# Replacements in a nanobody against an Actinomycetaceae helix-turn-helix regulator

The surface this nanobody covered was a largely helical patch of leucines and aromatic side chains, with charged residues at its margins and a glycine-containing tail alongside. It belonged to a helix-turn-helix transcriptional regulator from Actinomycetaceae. Every structure and outcome here came from computation, and none was measured.

Target sequence: MSFSTASGPDEAPEPYLLNAAQAAEFLSIKPGTLRTWRSQGRGPACVMISSRAVRYRVEDLKAWADALLVGGDRR

Starting nanobody: QVQLVESGGGLVQAGGSLRLSCVVSGSDFIILAMGWYRQAPGKQRELVAAINLLGSTKYVDSVKGRFTISKDNAKKTVYLQMNSLKPEDTADYFCNLKIDTGTITDVWGQGTQVTVSS

Predicted structure:
């Protein structure tokens, strides 16, 4: 599933904002997992548009997920 | 608890193919990323390939175009398709999971040996 605009993903200059439920679906995680992560000070970066309303930039969701690919070189 | 079982390793001639599988079992965690690392005798363990929950992938340069990581969420399995194998690919291959149980933790399998003969 993609939340990129119909005009093409690389040609959309405006940030795409998802609510928490849409962001959870984008990441394929359970609803409410993002709320749990926020309460614990972790997870993707978000934007508070009010005291009770949060939005996620698609680019921040992608950046957070890509950071998970950094290798654990531990032995 | 989380358990990882690797399979698919073995002895293969150069130019051949192998498919590694890593089956994940257990509960009470969220899988954030899955990957394969390898360690040759006398060398440090290195990342081979990783895939995150969005399906984005990363490969070490030496395997690009030859190896493909994939996953099957329904079977809780991650795969490494290894084509055009070379003697330099000889190593122990380890499955790695990056999971969230309240903190981010790496979980490792016991490894499966891949030996490529010329």

Numbering runs sequentially along each chain, without an antibody scheme. In the starting model, binder L32 and A33 in CDR1 rested against target L68, while CDR2 stretched from target F26 and L27 to A65, D66 and L69. In CDR3, binder D100 hydrogen-bonded to target W37 and formed a salt bridge with R42. Each step was built on, and compared with, the best design so far, called the reference.

## Step 1: N52D, T57S and G102E

N52D, T57S and G102E were predicted to make the binder far less potent than the reference. Binder N52 had hydrogen-bonded to target D66 and the A65 backbone, whereas T57 and G102 had only grazed the target. The variant had no reliable pose. An aspartate would lose the amide's hydrogen-bond donor and put negative charge beside D66, making N52D a plausible but unisolated cause. None was kept.

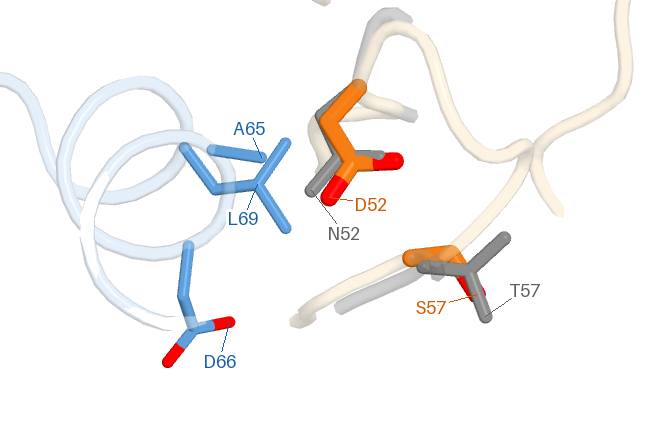
N52D and T57S near target A65, D66 and L69, with old side chains gray, new ones orange and target residues blue. In every panel, a dashed line is a polar contact in that particular model; the text goes by what most predictions agree on, which may be fewer bonds.

## Step 2: L54V and S56A

The L54V and S56A variant was expected to bind less tightly than the reference and was dropped. In CDR2, L54 had reached target F26, L27, K62 and A65, but the shorter valine held only F26 and L27. Binder position 56 stayed marginal, so lost reach at 54 seemed the likelier explanation.

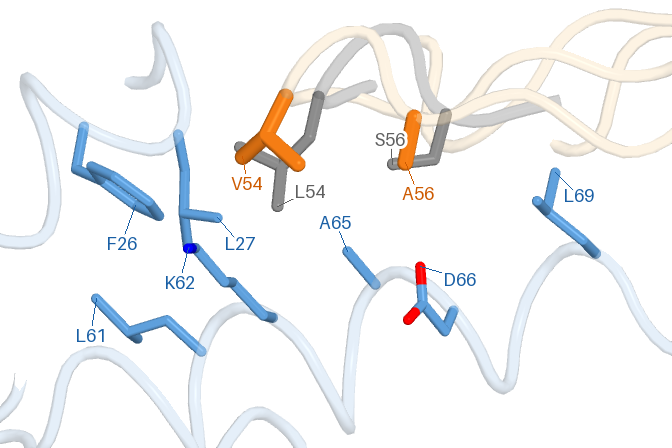
L54V and S56A among target F26, L27, K62, A65, D66 and L69.

## Step 3: I30T and N52M

With I30T and N52M, modelled binding was far weaker than the reference's, and both were discarded. Binder I30 had leaned on target T33. Methionine could not reproduce the side-chain hydrogen bonds of binder N52, but with paired replacements and no dependable pose, that explanation remained an inference.

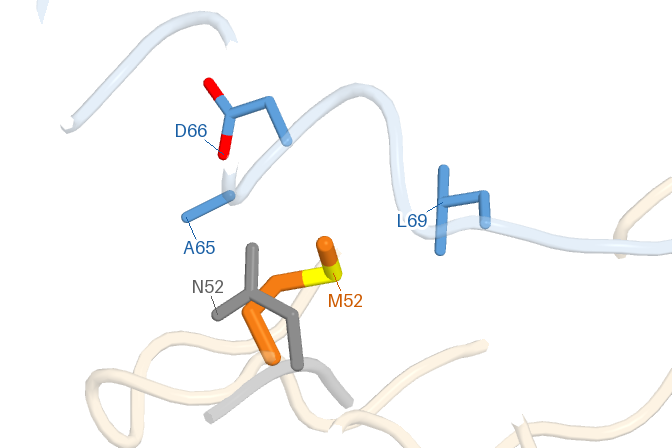
N52M beside target A65, D66 and L69.

## Step 4: L32F and I51V

L32F and I51V left the reference much the better predicted binder. Binder F32 kept leucine's contacts with target W37 and L68 and added W64, while position 51 only brushed target L69 either way. Other CDR2 contacts appeared, but framework Y37 lost its hydrogen bond to the target G72 backbone. The larger ring may have shifted the fit, although this step could not separate the replacements.

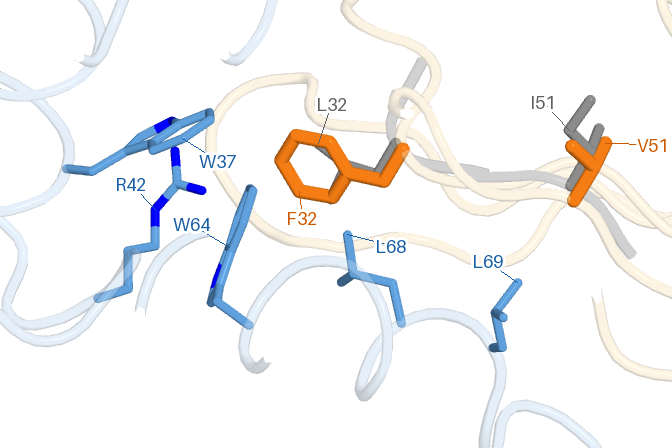
L32F and I51V with target W37, R42, W64, L68 and L69.

## Step 5: I30L

I30L made the binder more potent than the reference in the prediction. This CDR1 side chain traded its contact with target T33 for I29 and W37. Leucine is the same size as isoleucine but branches farther from the backbone, which probably let it settle against these more hydrophobic partners. I30L was carried forward.

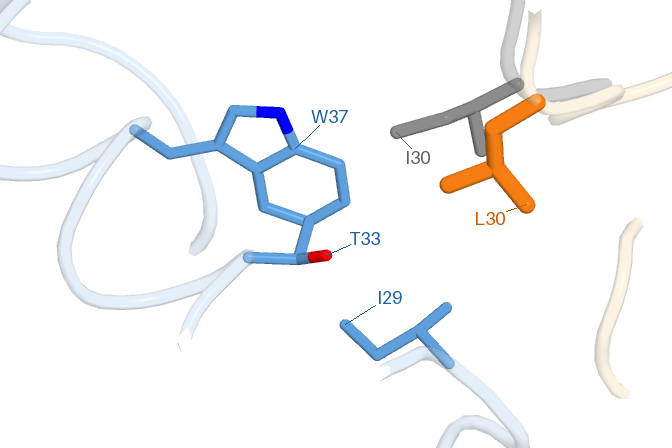
I30L near target I29, T33 and W37.

## Step 6: L32F

Taken alone, L32F was predicted to bind far less tightly than the reference, so leucine stayed. The ring again added target W64 to W37 and L68. Meanwhile, binder D100 stopped packing against W37, and the G102 backbone lost its hydrogen bond to target R42. Extra bulk in CDR1 apparently disturbed CDR3, despite contacts gained in CDR2.

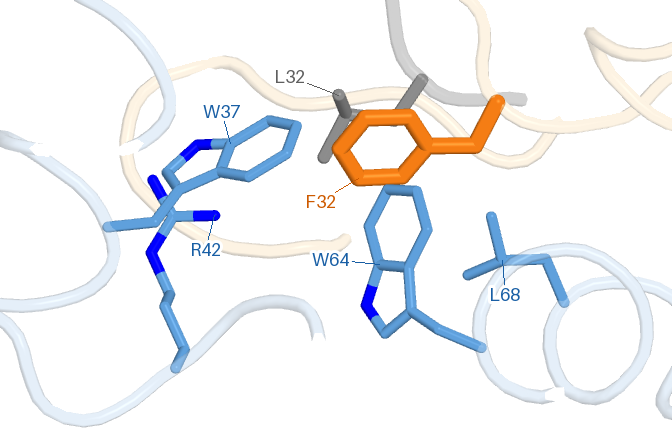
L32F among target W37, R42, W64 and L68.

## Step 7: D106N

The D106N variant and the reference bound about equally in the calculation. In CDR3, D106 had no consistent target partner, and asparagine merely skimmed target G72. Removing this peripheral charge seemed to matter little, and the reference stood.

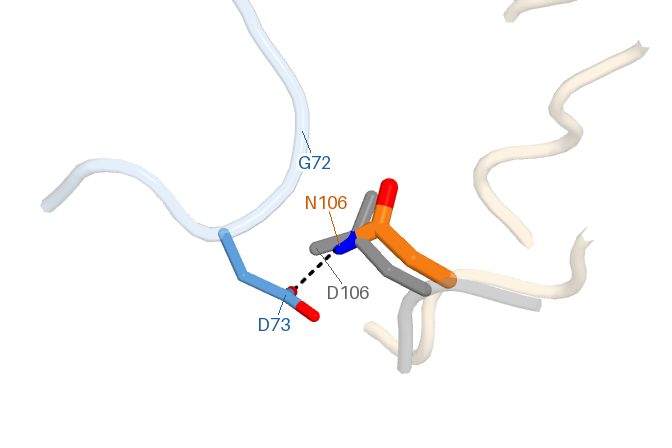
D106N beside target G72 and D73.

## Step 8: G102N

With G102N in place, the reference was roughly matched as a predicted binder. The backbone of binder G102 had hydrogen-bonded to target R42, whereas asparagine made only glancing contact with Q40 and R42. That bond therefore looked dispensable. The replacement was not adopted.

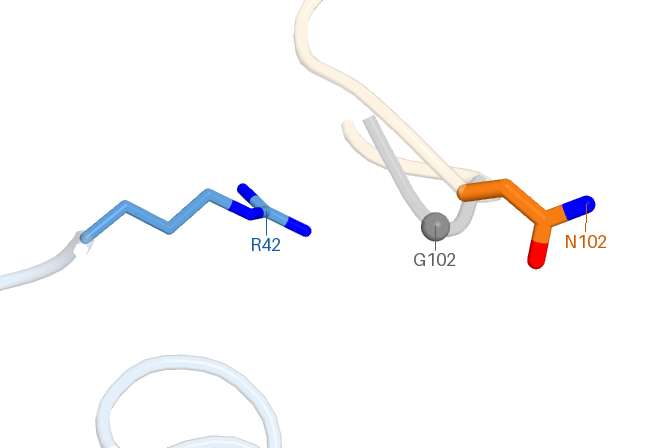
G102N next to target R42.

## Step 9: A50F, L53V and L54R

A50F, L53V and L54R sharply lowered predicted potency relative to the reference and were dropped. These CDR2 residues had covered hydrophobic target surface: A50 on L69, L53 on W64, and L54 on the patch around F26 and L27. No trustworthy pose emerged. Crowding, lost reach or arginine's charge near target K62 could each have contributed.

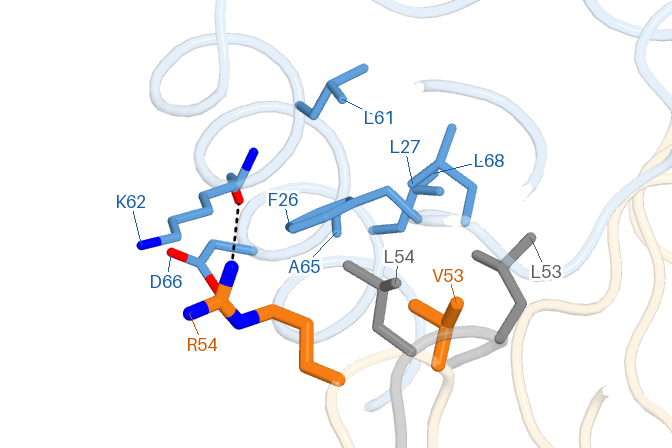
L54R and L53V with target F26, L27, K62, A65, D66 and L68.

## Step 10: A50S

On its own, A50S was expected to bind far less tightly than the reference, and alanine was retained. Serine still lay against target L69, but binder N52 lost its packing there, while S56 and I104 gained contacts elsewhere. A hydroxyl may be costly to bury against leucine, though the contacts alone did not explain so large a drop.

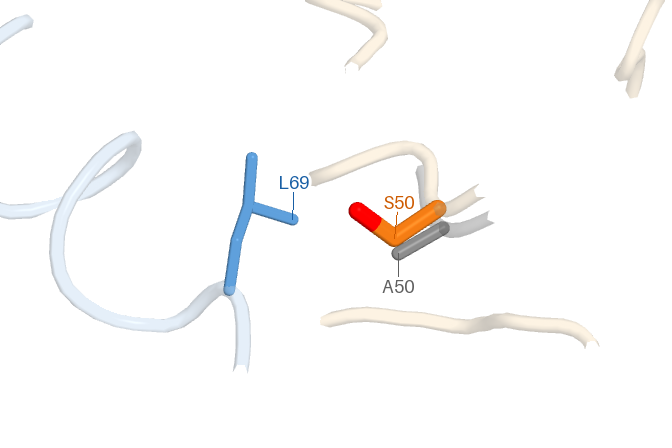
A50S beside target L69.

## Step 11: L54Y

For L54Y versus the reference, computed binding was about the same. Tyrosine kept target F26, K62 and A65, gave up L27, and hydrogen-bonded to D66, as binder S56 now also did. CDR3 lost packing on target W37 and a hydrogen bond to R42. Gains and losses plausibly cancelled, and L54 stayed.

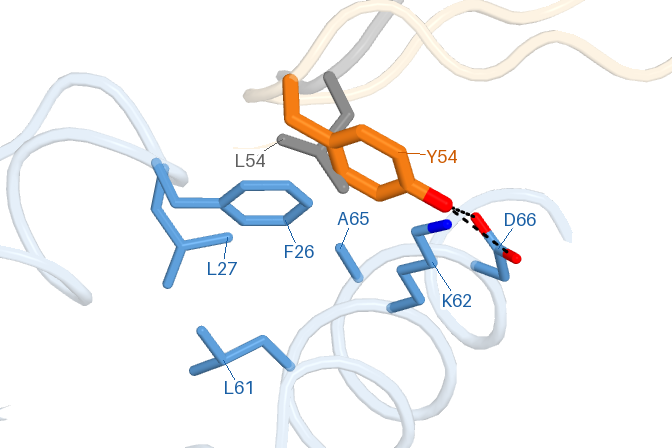
L54Y among target F26, L27, K62, A65 and D66.

## Step 12: S56R and D106Q

Once S56R and D106Q went in, the reference was outperformed in predicted binding. Binder S56 had scarcely met the target, but arginine packed against D66 and formed a salt bridge with it, despite the nearby positive charge of target K62. Binder Q106 only grazed target G72. Elsewhere, binder K58 reached target V70, and K98 hydrogen-bonded to the L68 and V70 backbones. The salt bridge offered the most direct explanation, although S56R was never tested alone. Both replacements were kept.

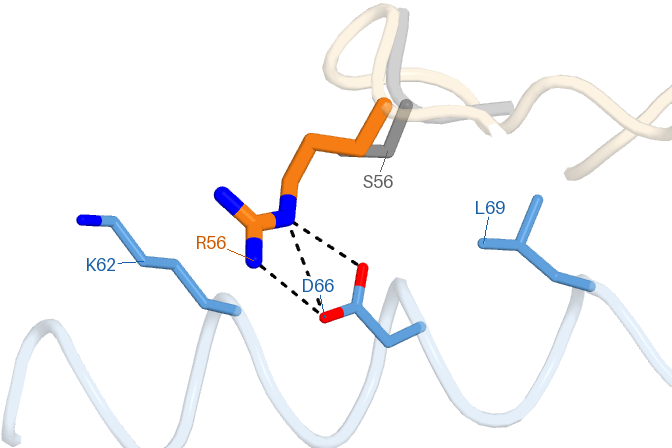
S56R near target K62, D66 and L69.

## Step 13: L54I, T103G and I104M

L54I, T103G and I104M raised predicted potency above the reference's, and all were carried forward. Binder I54 preserved leucine's contacts with target F26, L27, K62 and A65. In CDR3, position 103 stayed at the fringe of target R42, while 104 moved its light touch from R42 to L68. Binder Y37 gained packing on target D73 and D100 regained it on W37, but L53 and K98 lost theirs on L27 and L68, respectively. These exchanges pointed to no single cause.

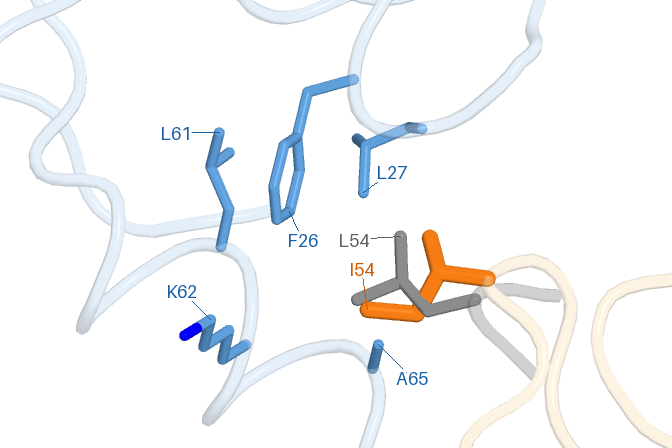
L54I with target F26, L27, L61, K62 and A65.

## Step 14: L32F, N52K and R56T

The variant carrying L32F, N52K and R56T was predicted to bind far less tightly than the reference and was set aside. Its pose was uncertain. L32F had already fared badly alone, lysine seemed a poor substitute for the compact amide bonded to target A65 and D66, and threonine could not supply the salt bridge to D66.

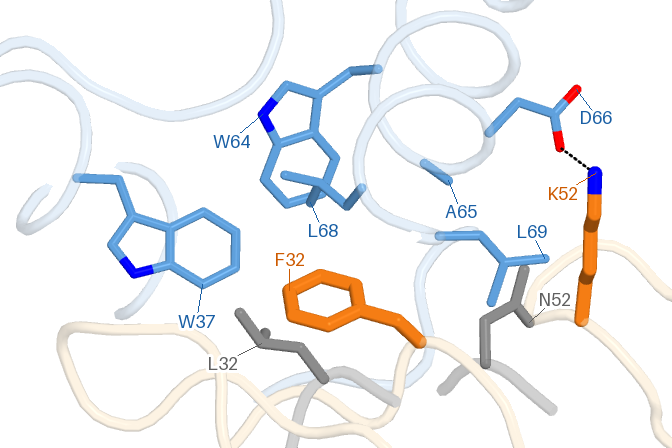
L32F and N52K among target W37, W64, A65, D66, L68 and L69.

## Step 15: A50F and Q106R

After A50F and Q106R, the reference remained by far the better modelled binder. Binder F50 touched target L68 as well as L69, while R106, like glutamine, only skirted the target's tail. Binder K58 lost target V70, and framework W108 lost target G72. The ring may have wedged that side of the interface apart, though a contribution from arginine could not be excluded.

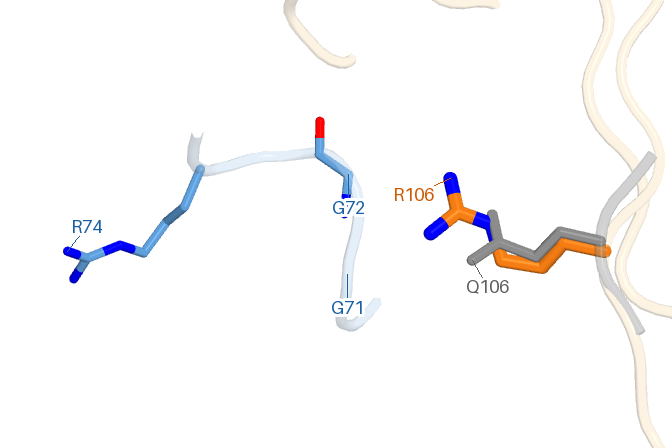
Q106R near target G71, G72 and R74.

## Step 16: L30A, N52W and R56Y

L30A, N52W and R56Y rendered the binder far less potent than the reference in the prediction, and none was kept. The variant could not be placed reliably. Alanine probably fell short of target I29 and W37, tryptophan was bulky for the site at A65 and D66, and tyrosine lacked the charge to pair with D66.

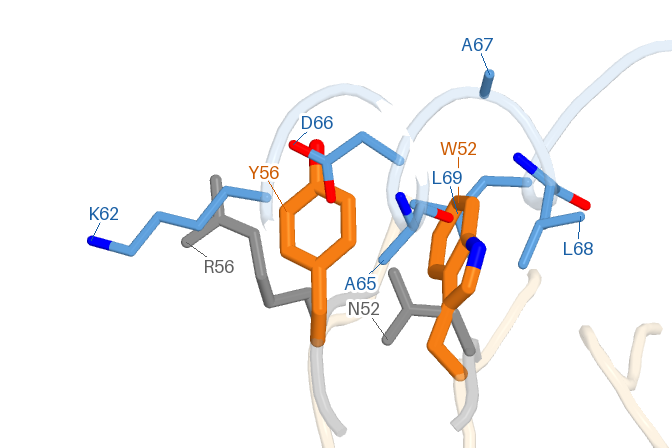
N52W and R56Y, with the variant laid onto the earlier design's pose, near target K62, A65, D66 and L69.

## The resulting design

The best design came from step 13 and carried I30L, L54I, S56R, T103G, I104M and D106Q. Its interface was confidently modelled, and its predicted binding was far better than that of the starting nanobody.

Final nanobody: QVQLVESGGGLVQAGGSLRLSCVVSGSDFLILAMGWYRQAPGKQRELVAAINLIGRTKYVDSVKGRFTISKDNAKKTVYLQMNSLKPEDTADYFCNLKIDTGGMTQVWGQGTQVTVSS

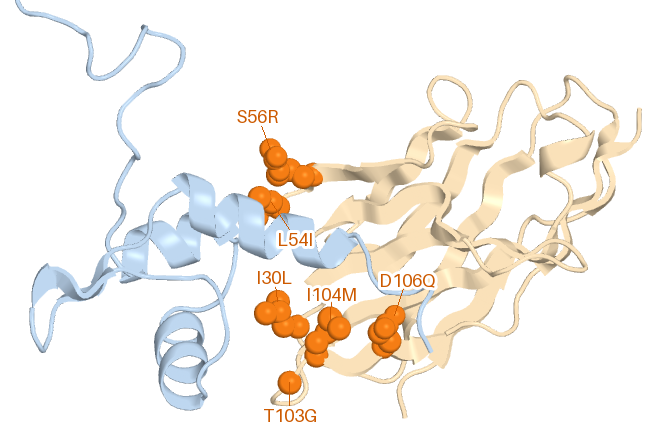
The whole final complex, with the target pale blue, the binder pale orange and side chains that differ from the start as orange spheres.

## What this target wants from a binder

The predictions favored closely fitted aliphatic side chains over the target's hydrophobic patch: binder L30 against I29 and W37, L32 between W37 and L68, and a small, nonpolar A50 on L69. Binder L53 covered target W64. Position 54 was more accommodating, with leucine, isoleucine and tyrosine all reaching from target F26 to K62 and A65.

Around target D66, the favored arrangement was an asparagine at binder 52 for hydrogen bonding and an arginine at 56 for a salt bridge. Every variant that replaced N52 lost its reliable pose, although each carried other replacements too. Binder D100 engaged target W37 and R42, while K98 and Y37 bonded to the target backbone, but these positions were never varied. Binder 102 and 106 tolerated asparagine with little predicted effect.

The clearest things to avoid were phenylalanine at binder 32 and serine at 50, each strongly disfavored alone. Phenylalanine at 50 and valine or arginine at 54 were suspect on weaker, combined evidence. At 32 and 50, a larger side chain touched more of the target without yielding a better predicted binder.